Biochemist: The surface in question belongs to a DUF4939 domain-containing protein from the lizard Salvator merianae. It is a mostly helical face with a nonpolar centre and charged and polar residues around it. The binder is a 66-residue minibinder that lays two helices across it. Its structures, and every gain, loss or neutral effect we discuss, are computer estimates, not measurements. The sequences are:
Target: MRGCPEHAAGDHHPPMTSQEKPTPKLLLLPEKFDGSRDQLPAFLAQAQLYMQLRPEDFPSDHVKVAFLIGHLTGPAAKWAMPYLLQPSPLLANLNGFMQAMRETWGDPVQAETANRQVR
Starting binder: SSSFDEYNYPILKKILKEVEEALERARKKKPSPSTSIPIEGLENFIEIIKEALKELEKRIKKKAKQ

Structure prediction before any mutation:
Amino acid sequence: MRGCPEHAAGDHHPPMTSQEKPTPKLLLLPEKFDGSRDQLPAFLAQAQLYMQLRPEDFPSDHVKVAFLIGHLTGPAAKWAMPYLLQPSPLLANLNGFMQAMRETWGDPVQAETANRQVR
Amino acid sequence: SSSFDEYNYPILKKILKEVEEALERARKKKPSPSTSIPIEGLENFIEIIKEALKELEKRIKKKAKQ
């Protein structure tokens, strides 16, 4: 006989069952931002992309900044309240508001890279 | 100062109205996962800004009784 024998799959082998791929979140809004520094770049990138893909839903920077604030929770929502109480001109400036978030929770340790001295 | 609270209150009311108009436009679209996400975010903001408005109202009322 010239057929290859069938191998029974190793039934006692532990299967690789962690194959669930996460659904790409780029088409869906990220989870609310609570002030976790490691999550800020992903939060801003996902929100920014979403607003760029839906310009008709975001006709002004007021609406765009409102959308960002609506996705804040915990310490981040408390941080935003003074901007509303002032109110800050950043409520009409998406890029400025995002930069204020980066200054508050961003962690670019890159300032020390520019200070490297070779002696 | 308390005079900034009375100045700031109308500014917030104008922002709230603009966001409410955007929310109403979004609600008129065909329901889908992509249209429900802006609605939820704008609804949450409206709750937050209404809390800010209530805080300003309390400050204005307290100063008026002093």
What touches what?

Structural biologist: Helix 2 of the binder covers most of the nonpolar centre: target Phe67, Ala66, Ile69 and Leu84. Helix 1 runs along His62, Leu91 and Pro87, and the loop between the helices brings Lys29 to the target's acidic pair, Glu56 and Asp57. Every edit is in the binder; the residues it touches are the target's.

Biochemist: The first step has three edits: lysine 29 to arginine, phenylalanine 45 to glutamine and arginine 59 to serine. Lys29 forms salt bridges with Glu56 and Asp57, Phe45 in helix 2 sits against Ala66, Ile69 and Leu84, and Arg59 only grazes Leu85. How does the set fare?

Structural biologist: It is predicted to be severely damaging, so the baseline stays. The model can't place this variant reliably, so no new contacts can be read. Polar glutamine facing a nonpolar patch is a plausible cause, but the three edits aren't separated.

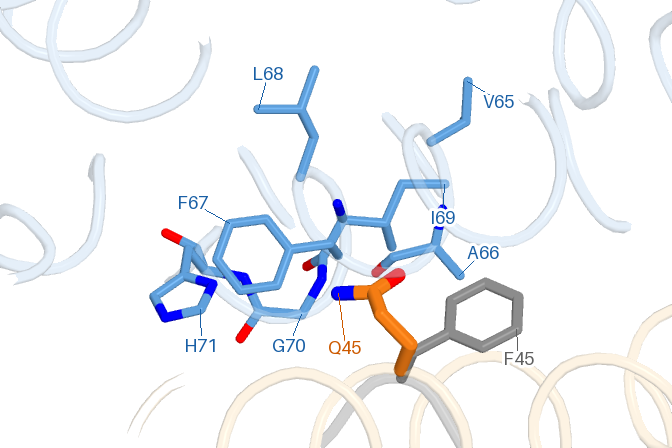
Phenylalanine 45 to glutamine, with the variant laid onto the earlier design's pose, near target Ala66, Ile69 and Gly70; old side chain gray, new one orange, target blue. Only one of the repeated predictions is pictured each time, with dashes for its possible hydrogen bonds; the discussion ignores those that don't recur across predictions.

Biochemist: Next, isoleucine 11 to valine in helix 1, where Ile11 rests on Pro87, and leucine 56 to alanine in helix 2, where Leu56 covers Leu85.

Structural biologist: The pair is far less likely to bind, by the model, and is dropped. Val11 still meets Pro87, but Ala56 has no lasting contact, and the unedited Ile48 loses Ile69. The likely reason is lost nonpolar contact around position 56.

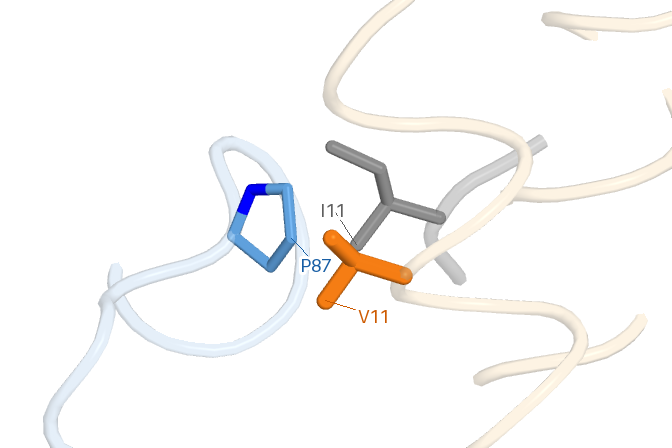
Isoleucine 11 to valine, beside target Pro87.

Biochemist: Then proline 33 to arginine and leucine 42 to phenylalanine, both in helix 2. Pro33 has no steady contact; Leu42 packs against Val63, Ala66 and Phe67.

Structural biologist: This step is superior by the score, and both edits join the baseline. Phe42 keeps Val63 and Phe67, trades Ala66 for Phe58, and Arg33 now reaches Leu28. An aromatic ring beside two target phenylalanines may help, though the edits' shares are unknown.

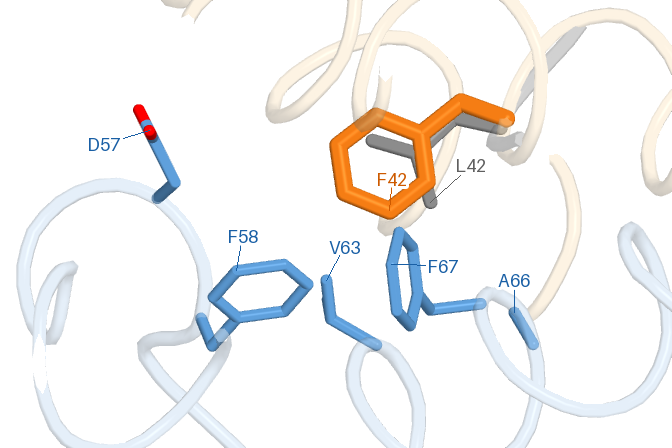
Leucine 42 to phenylalanine, near target Phe58, Val63, Ala66 and Phe67.

Biochemist: Isoleucine 15 to threonine and alanine 26 to glutamine, both in helix 1. Ile15 lies against His62 and Leu91, while Ala26 hardly meets Asp57.

Structural biologist: Together they are predicted to destabilize the complex strongly, and the baseline holds. Gln26 gains a hydrogen bond to Asp57, but Thr15 loses Leu91, and Lys29 loses its salt bridge with Glu56. Threonine is smaller and more polar than isoleucine, which may be why Leu91 is given up.

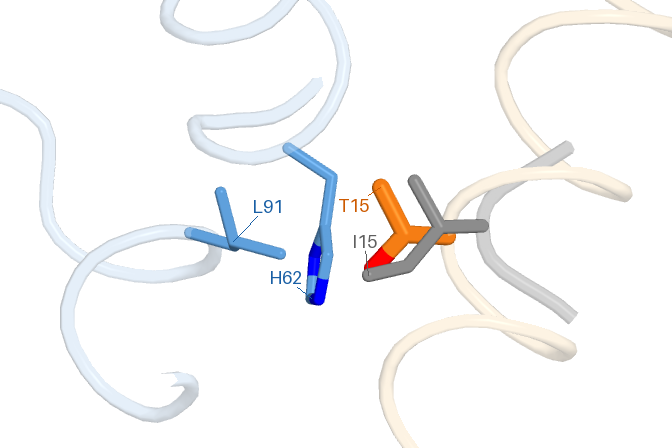
Isoleucine 15 to threonine, near target His62 and Leu91.

Biochemist: Arginine 33 to isoleucine, where Arg33 lies on Leu28, and glutamate 40 to aspartate, where Glu40 makes only slight contact with Lys32. Both are in helix 2.

Structural biologist: The pair is predicted to be harmless, with no real change, so the baseline is kept. Ile33 loses most of its contact with Leu28, while Asp40 forms a salt bridge with Lys32. Those shifts may offset each other.

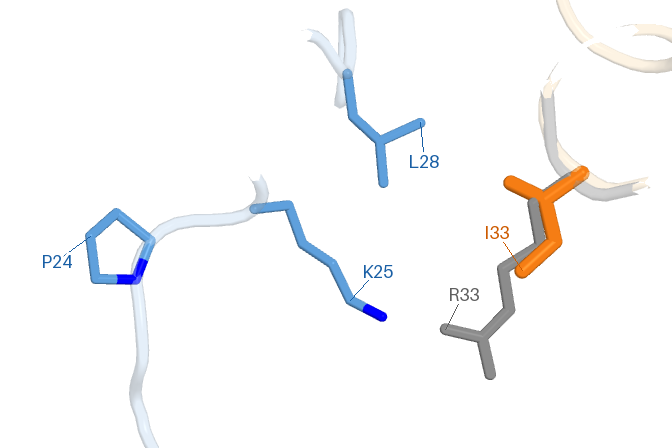
Arginine 33 to isoleucine, near target Pro24, Lys25 and Leu28.

Biochemist: Serine 34 to aspartate and phenylalanine 45 to isoleucine. Ser34, early in helix 2, hydrogen-bonds to Tyr50 through its backbone and also bonds to Arg54. Phe45 still covers Ala66, Ile69 and Leu84.

Structural biologist: This is far inferior by the score and goes no further. Asp34 keeps only a slight touch on Arg54 and loses the Tyr50 bond; Ile45 loses Leu84. Isoleucine is nonpolar but lacks the ring, so lost aromatic bulk may matter, alongside the lost hydrogen bonds.

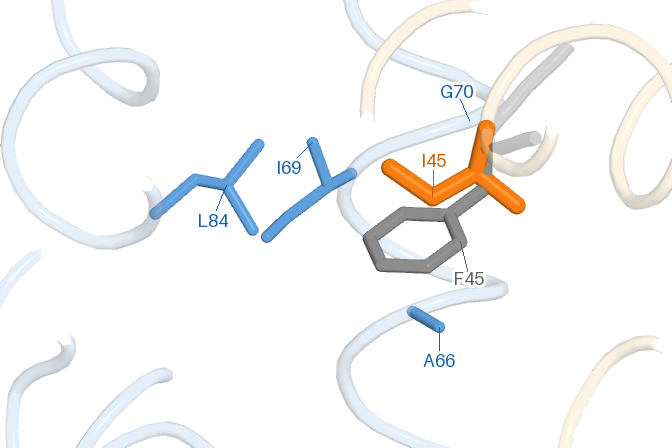
Phenylalanine 45 to isoleucine, near target Ala66, Ile69 and Leu84.

Biochemist: Glycine 41 to alanine and isoleucine 48 to methionine, both in helix 2. Gly41 just brushes Ala66, Gly70 and His71; Ile48 packs against Ile69.

Structural biologist: The pair is predicted to be helpful and enters the baseline. Ala41 now meets Phe67 and Gly70, and Met48 reaches Ala77 and Leu84 as well as Ile69. More nonpolar contact is the likely gain, from either edit or both.

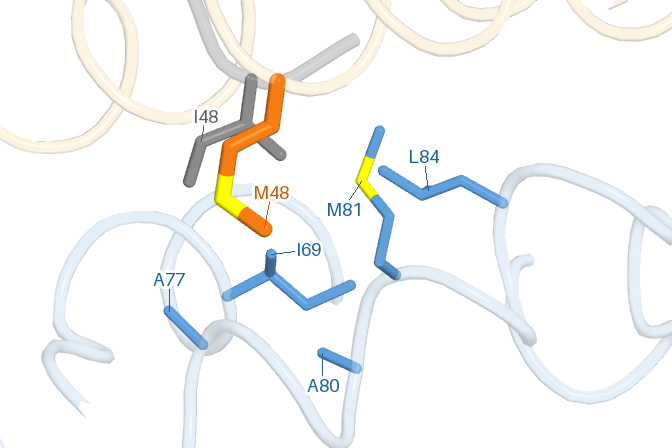
Isoleucine 48 to methionine, near target Ile69, Ala77 and Leu84.

Biochemist: Phenylalanine 4 to tryptophan, near the start of helix 1 with no steady contact, and phenylalanine 45 to tyrosine, at the Ala66, Ile69 and Leu84 patch.

Structural biologist: By the model this pair is less likely to bind, so it is set aside. Trp4 still finds no partner, and Tyr45 keeps all three of Phe45's contacts, so the contact list doesn't explain the loss. Tyrosine's added hydroxyl in nonpolar surroundings is one possible cost.

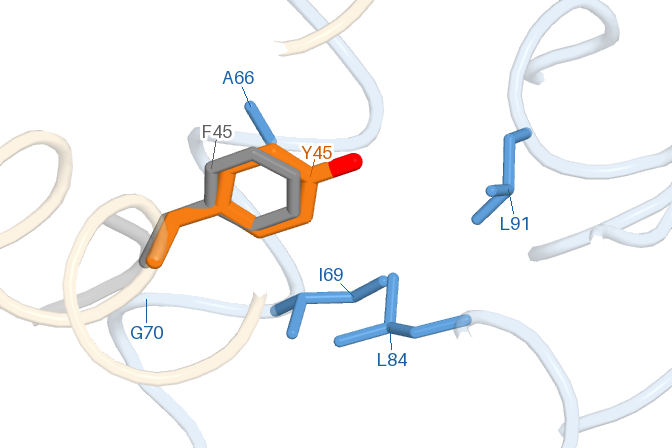
Phenylalanine 45 to tyrosine, near target Ala66, Ile69 and Leu84.

Biochemist: Three helix 2 edits: arginine 33 to alanine, alanine 41 to leucine and phenylalanine 45 to tryptophan. Arg33 now rests on Leu29, Ala41 on Phe67 and Gly70, and Phe45 on its usual three.

Structural biologist: The trio is predicted to be highly damaging, and the baseline is unchanged. The model again gives no dependable placement, so there are no contacts to compare. Larger side chains at 41 and 45 may not fit, but that is only a guess.

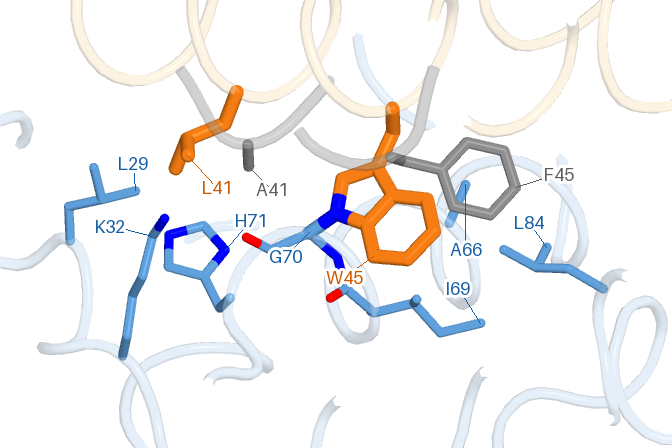
Alanine 41 to leucine and phenylalanine 45 to tryptophan, near target Ala66, Ile69, Gly70 and Leu84.

Biochemist: Leucine 12 to serine in helix 1, where Leu12 covers Leu84 and Pro87, and glutamate 51 to methionine in helix 2, where Glu51 barely meets Met81.

Structural biologist: They are predicted to be tolerated, roughly level with the baseline, and aren't adopted. Ser12 swaps its nonpolar contacts for a hydrogen bond to the backbone of Leu84, which may make up for them. Met51 adds nothing clear.

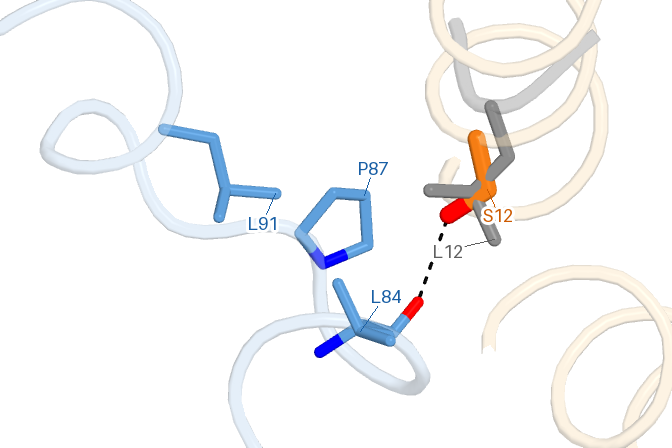
Leucine 12 to serine, near target Leu84, Pro87 and Leu91.

Biochemist: Phenylalanine 4 to tyrosine, again at a position without steady contact, and arginine 33 to lysine, where Arg33 sits on Leu29.

Structural biologist: The score hardly moves, so the baseline remains. Tyr4 finds no partner and Lys33 loses Leu29. Both positions seem to contribute little here.

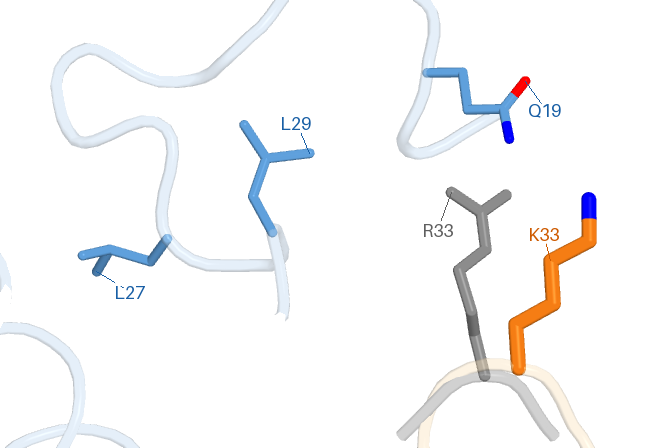
Arginine 33 to lysine, near target Gln19, Leu27 and Leu29.

Biochemist: Isoleucine 37 to tryptophan and asparagine 44 to tryptophan, both in helix 2. Ile37 packs on Leu29, Tyr50 and Phe67; Asn44 hydrogen-bonds to the backbone of Gly70 and rests against it.

Structural biologist: This pair is predicted to be very harmful and is rejected. Trp37 gains Leu27 and Leu28 but loses Phe67; Trp44 still touches Gly70 without the hydrogen bond. Binder Lys29 also ends up near Arg54, a like charge. Any of these could contribute.

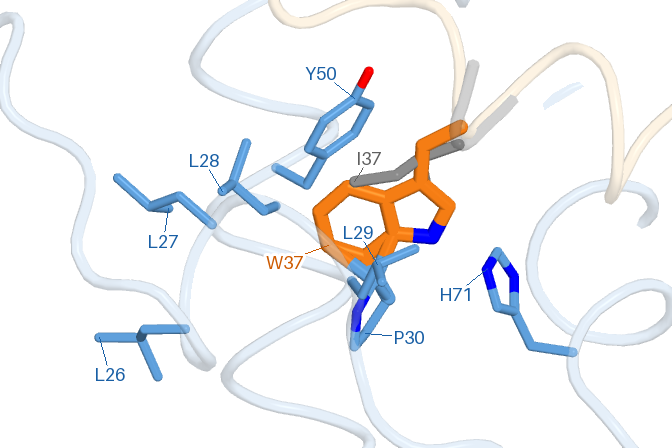
Isoleucine 37 to tryptophan, near target Leu27, Leu28, Leu29 and Tyr50.

Biochemist: Asparagine 8 to leucine and serine 34 to glycine. Asn8, in helix 1, hydrogen-bonds to the backbone of Gln86 and packs on Pro87. Ser34 makes its backbone bond to Tyr50.

Structural biologist: Together they are predicted to weaken the complex greatly, so neither is kept. Leu8 lies on Leu85 and Gln86 but has no hydrogen bond, and Gly34 only skims Leu28 and Tyr50. Ile11 and Leu12 also lose Pro87, and Leu12 loses Leu84. Losing polar anchors at both ends may loosen the fit.

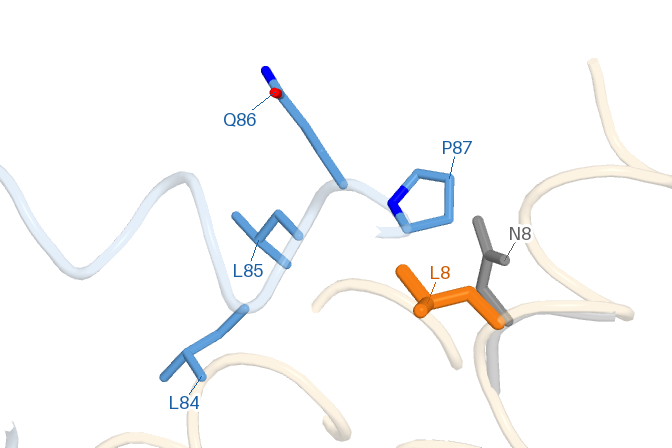
Asparagine 8 to leucine, near target Leu85, Gln86 and Pro87.

Biochemist: Leucine 12 to arginine, lysine 17 to arginine and proline 38 to threonine. Leu12 covers Leu84 and Pro87, Lys17 in helix 1 has no steady contact, and Pro38 in helix 2 packs on Tyr50 and Phe67.

Structural biologist: The trio is predicted to be advantageous, and all three edits enter the baseline. Arg12 hydrogen-bonds to the backbone of Tyr83, Leu84 and Gln86 and packs on Leu84 and Leu91. Thr38 hydrogen-bonds to Tyr50 through both side chain and backbone, while Arg17 stays unengaged. The new hydrogen bonds are the likeliest source, though 12 and 38 can't be ranked.

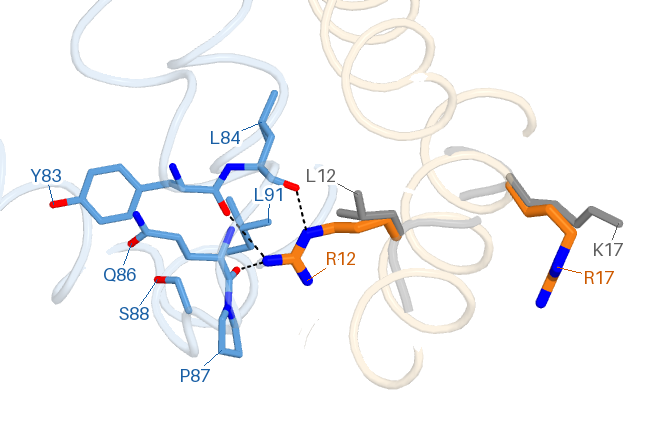
Leucine 12 to arginine and lysine 17 to arginine, near target Tyr83, Leu84, Gln86 and Leu91.

Biochemist: On that baseline, asparagine 8 to leucine and serine 34 to glycine return, with arginine 25 to lysine. Asn8 now bonds to the backbone of Leu85 and packs on Pro87, Ser34 holds Tyr50, and Arg25 in helix 1 barely touches Glu56.

Structural biologist: This time the set is predicted to be neutral, and the baseline stands. Leu8 packs on Leu85, Gln86 and Pro87, and Gly34 keeps its backbone bond to Tyr50. Lys25 has no steady contact. The retained Tyr50 bond may explain the milder result, perhaps aided by the new neighbours at 12 and 38.

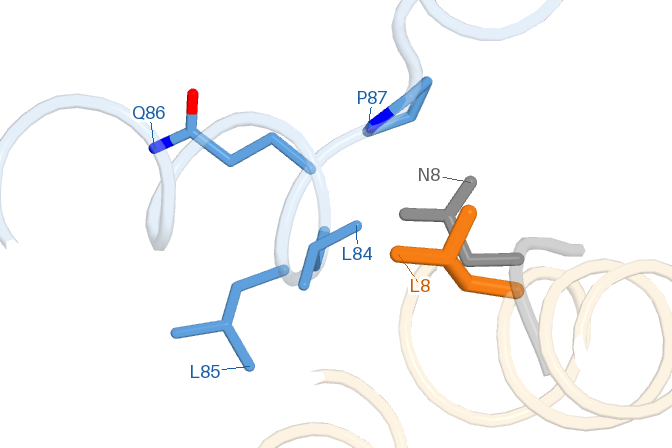
Asparagine 8 to leucine, near target Leu85, Gln86 and Pro87.

Biochemist: Alanine 41 to valine and phenylalanine 45 to tyrosine. Ala41 sits on Phe67 and Gly70, Phe45 on Ala66, Ile69 and Leu84.

Structural biologist: The pair is inferior by the score and isn't carried forward. Val41 adds His71, and Tyr45 keeps its three contacts, so again the contacts don't show why. Extra bulk at 41 or the hydroxyl at 45 could be to blame.

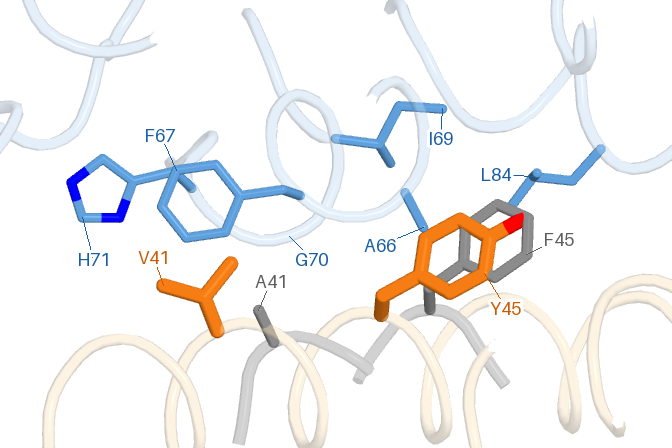
Alanine 41 to valine and phenylalanine 45 to tyrosine, near target Ala66, Phe67, Ile69 and Gly70.

Biochemist: Phenylalanine 42 to tyrosine, where Phe42 packs on Phe58, Val63 and Phe67, and arginine 59 to valine, where Arg59 grazes Leu85.

Structural biologist: These are predicted to be damaging, and the baseline stays. Tyr42 keeps its packing and even gains a hydrogen bond to the backbone of Asp57. Val59 has no steady contact, and Leu56 loses Leu85. That loss may outweigh the new bond.

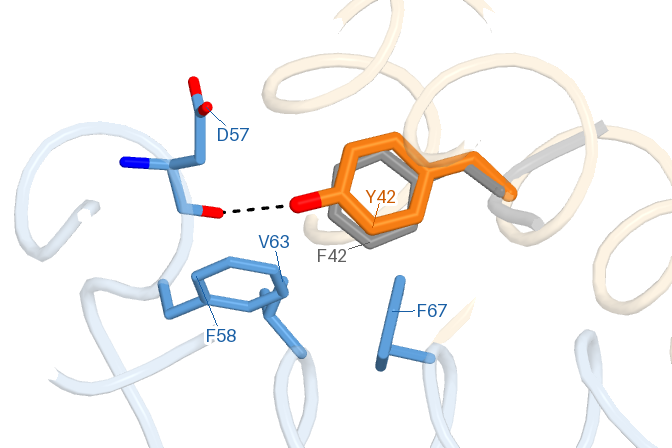
Phenylalanine 42 to tyrosine, near target Asp57, Phe58, Val63 and Phe67.

Biochemist: So which design finishes on top?

Structural biologist: The one set by the arginine 12, arginine 17 and threonine 38 step, which also carries Arg33, Ala41, Phe42 and Met48. It is predicted to be far superior to the start, with a confidently modelled interface.
Final binder: SSSFDEYNYPIRKKILREVEEALERARKKKPSRSTSITIEAFENFIEMIKEALKELEKRIKKKAKQ

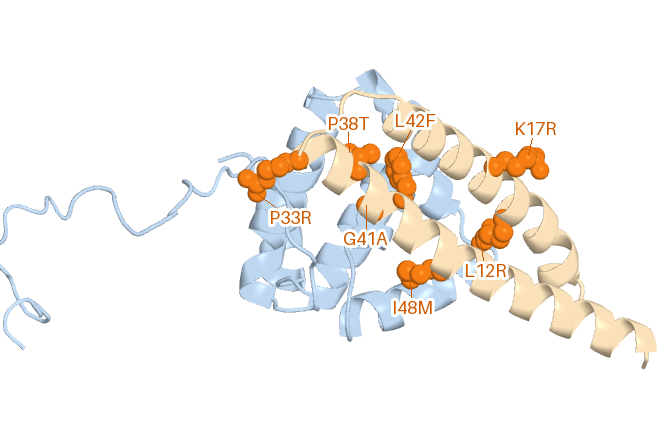
The whole final complex, target pale blue and binder pale orange, with the side chains that differ from the start as orange spheres.

Biochemist: What does this target want from a binder?

Structural biologist: The predictions favor a nonpolar core on helix 2. Position 45 is the clearest case: phenylalanine outscores glutamine, isoleucine, tryptophan and tyrosine against Ala66, Ile69 and Leu84, though each came with other edits. Phenylalanine at 42 suits Phe58, Val63 and Phe67, while small alanine at 41 fits beside Gly70, where valine and leucine appeared only in losing sets. Methionine at 48 arrived together with Ala41, so its own share is open. Isoleucine at 15 and 37 and leucine at 56 look worth keeping, each on the evidence of paired edits.

Around that core, the predictions favor polar groups that find partners. Position 12 accepts serine and does well with arginine, near the backbone of Leu84. Threonine at 38 can hold Tyr50, Asn44 bonds to the backbone of Gly70, and Lys29 faces acidic Glu56 and Asp57. Positions 8 and 34 depend on context: the same changes fall in with a large loss on one baseline and no change on a later one. Position 33 seems permissive, since isoleucine and lysine both appear in neutral pairs.

What to avoid, on these predictions, is polarity facing the Ala66, Ile69 and Leu84 patch, oversized side chains near Gly70, and trading away a hydrogen bond or salt bridge for bulk alone. A longer contact list is no guarantee either: several variants kept or gained contacts and still scored worse.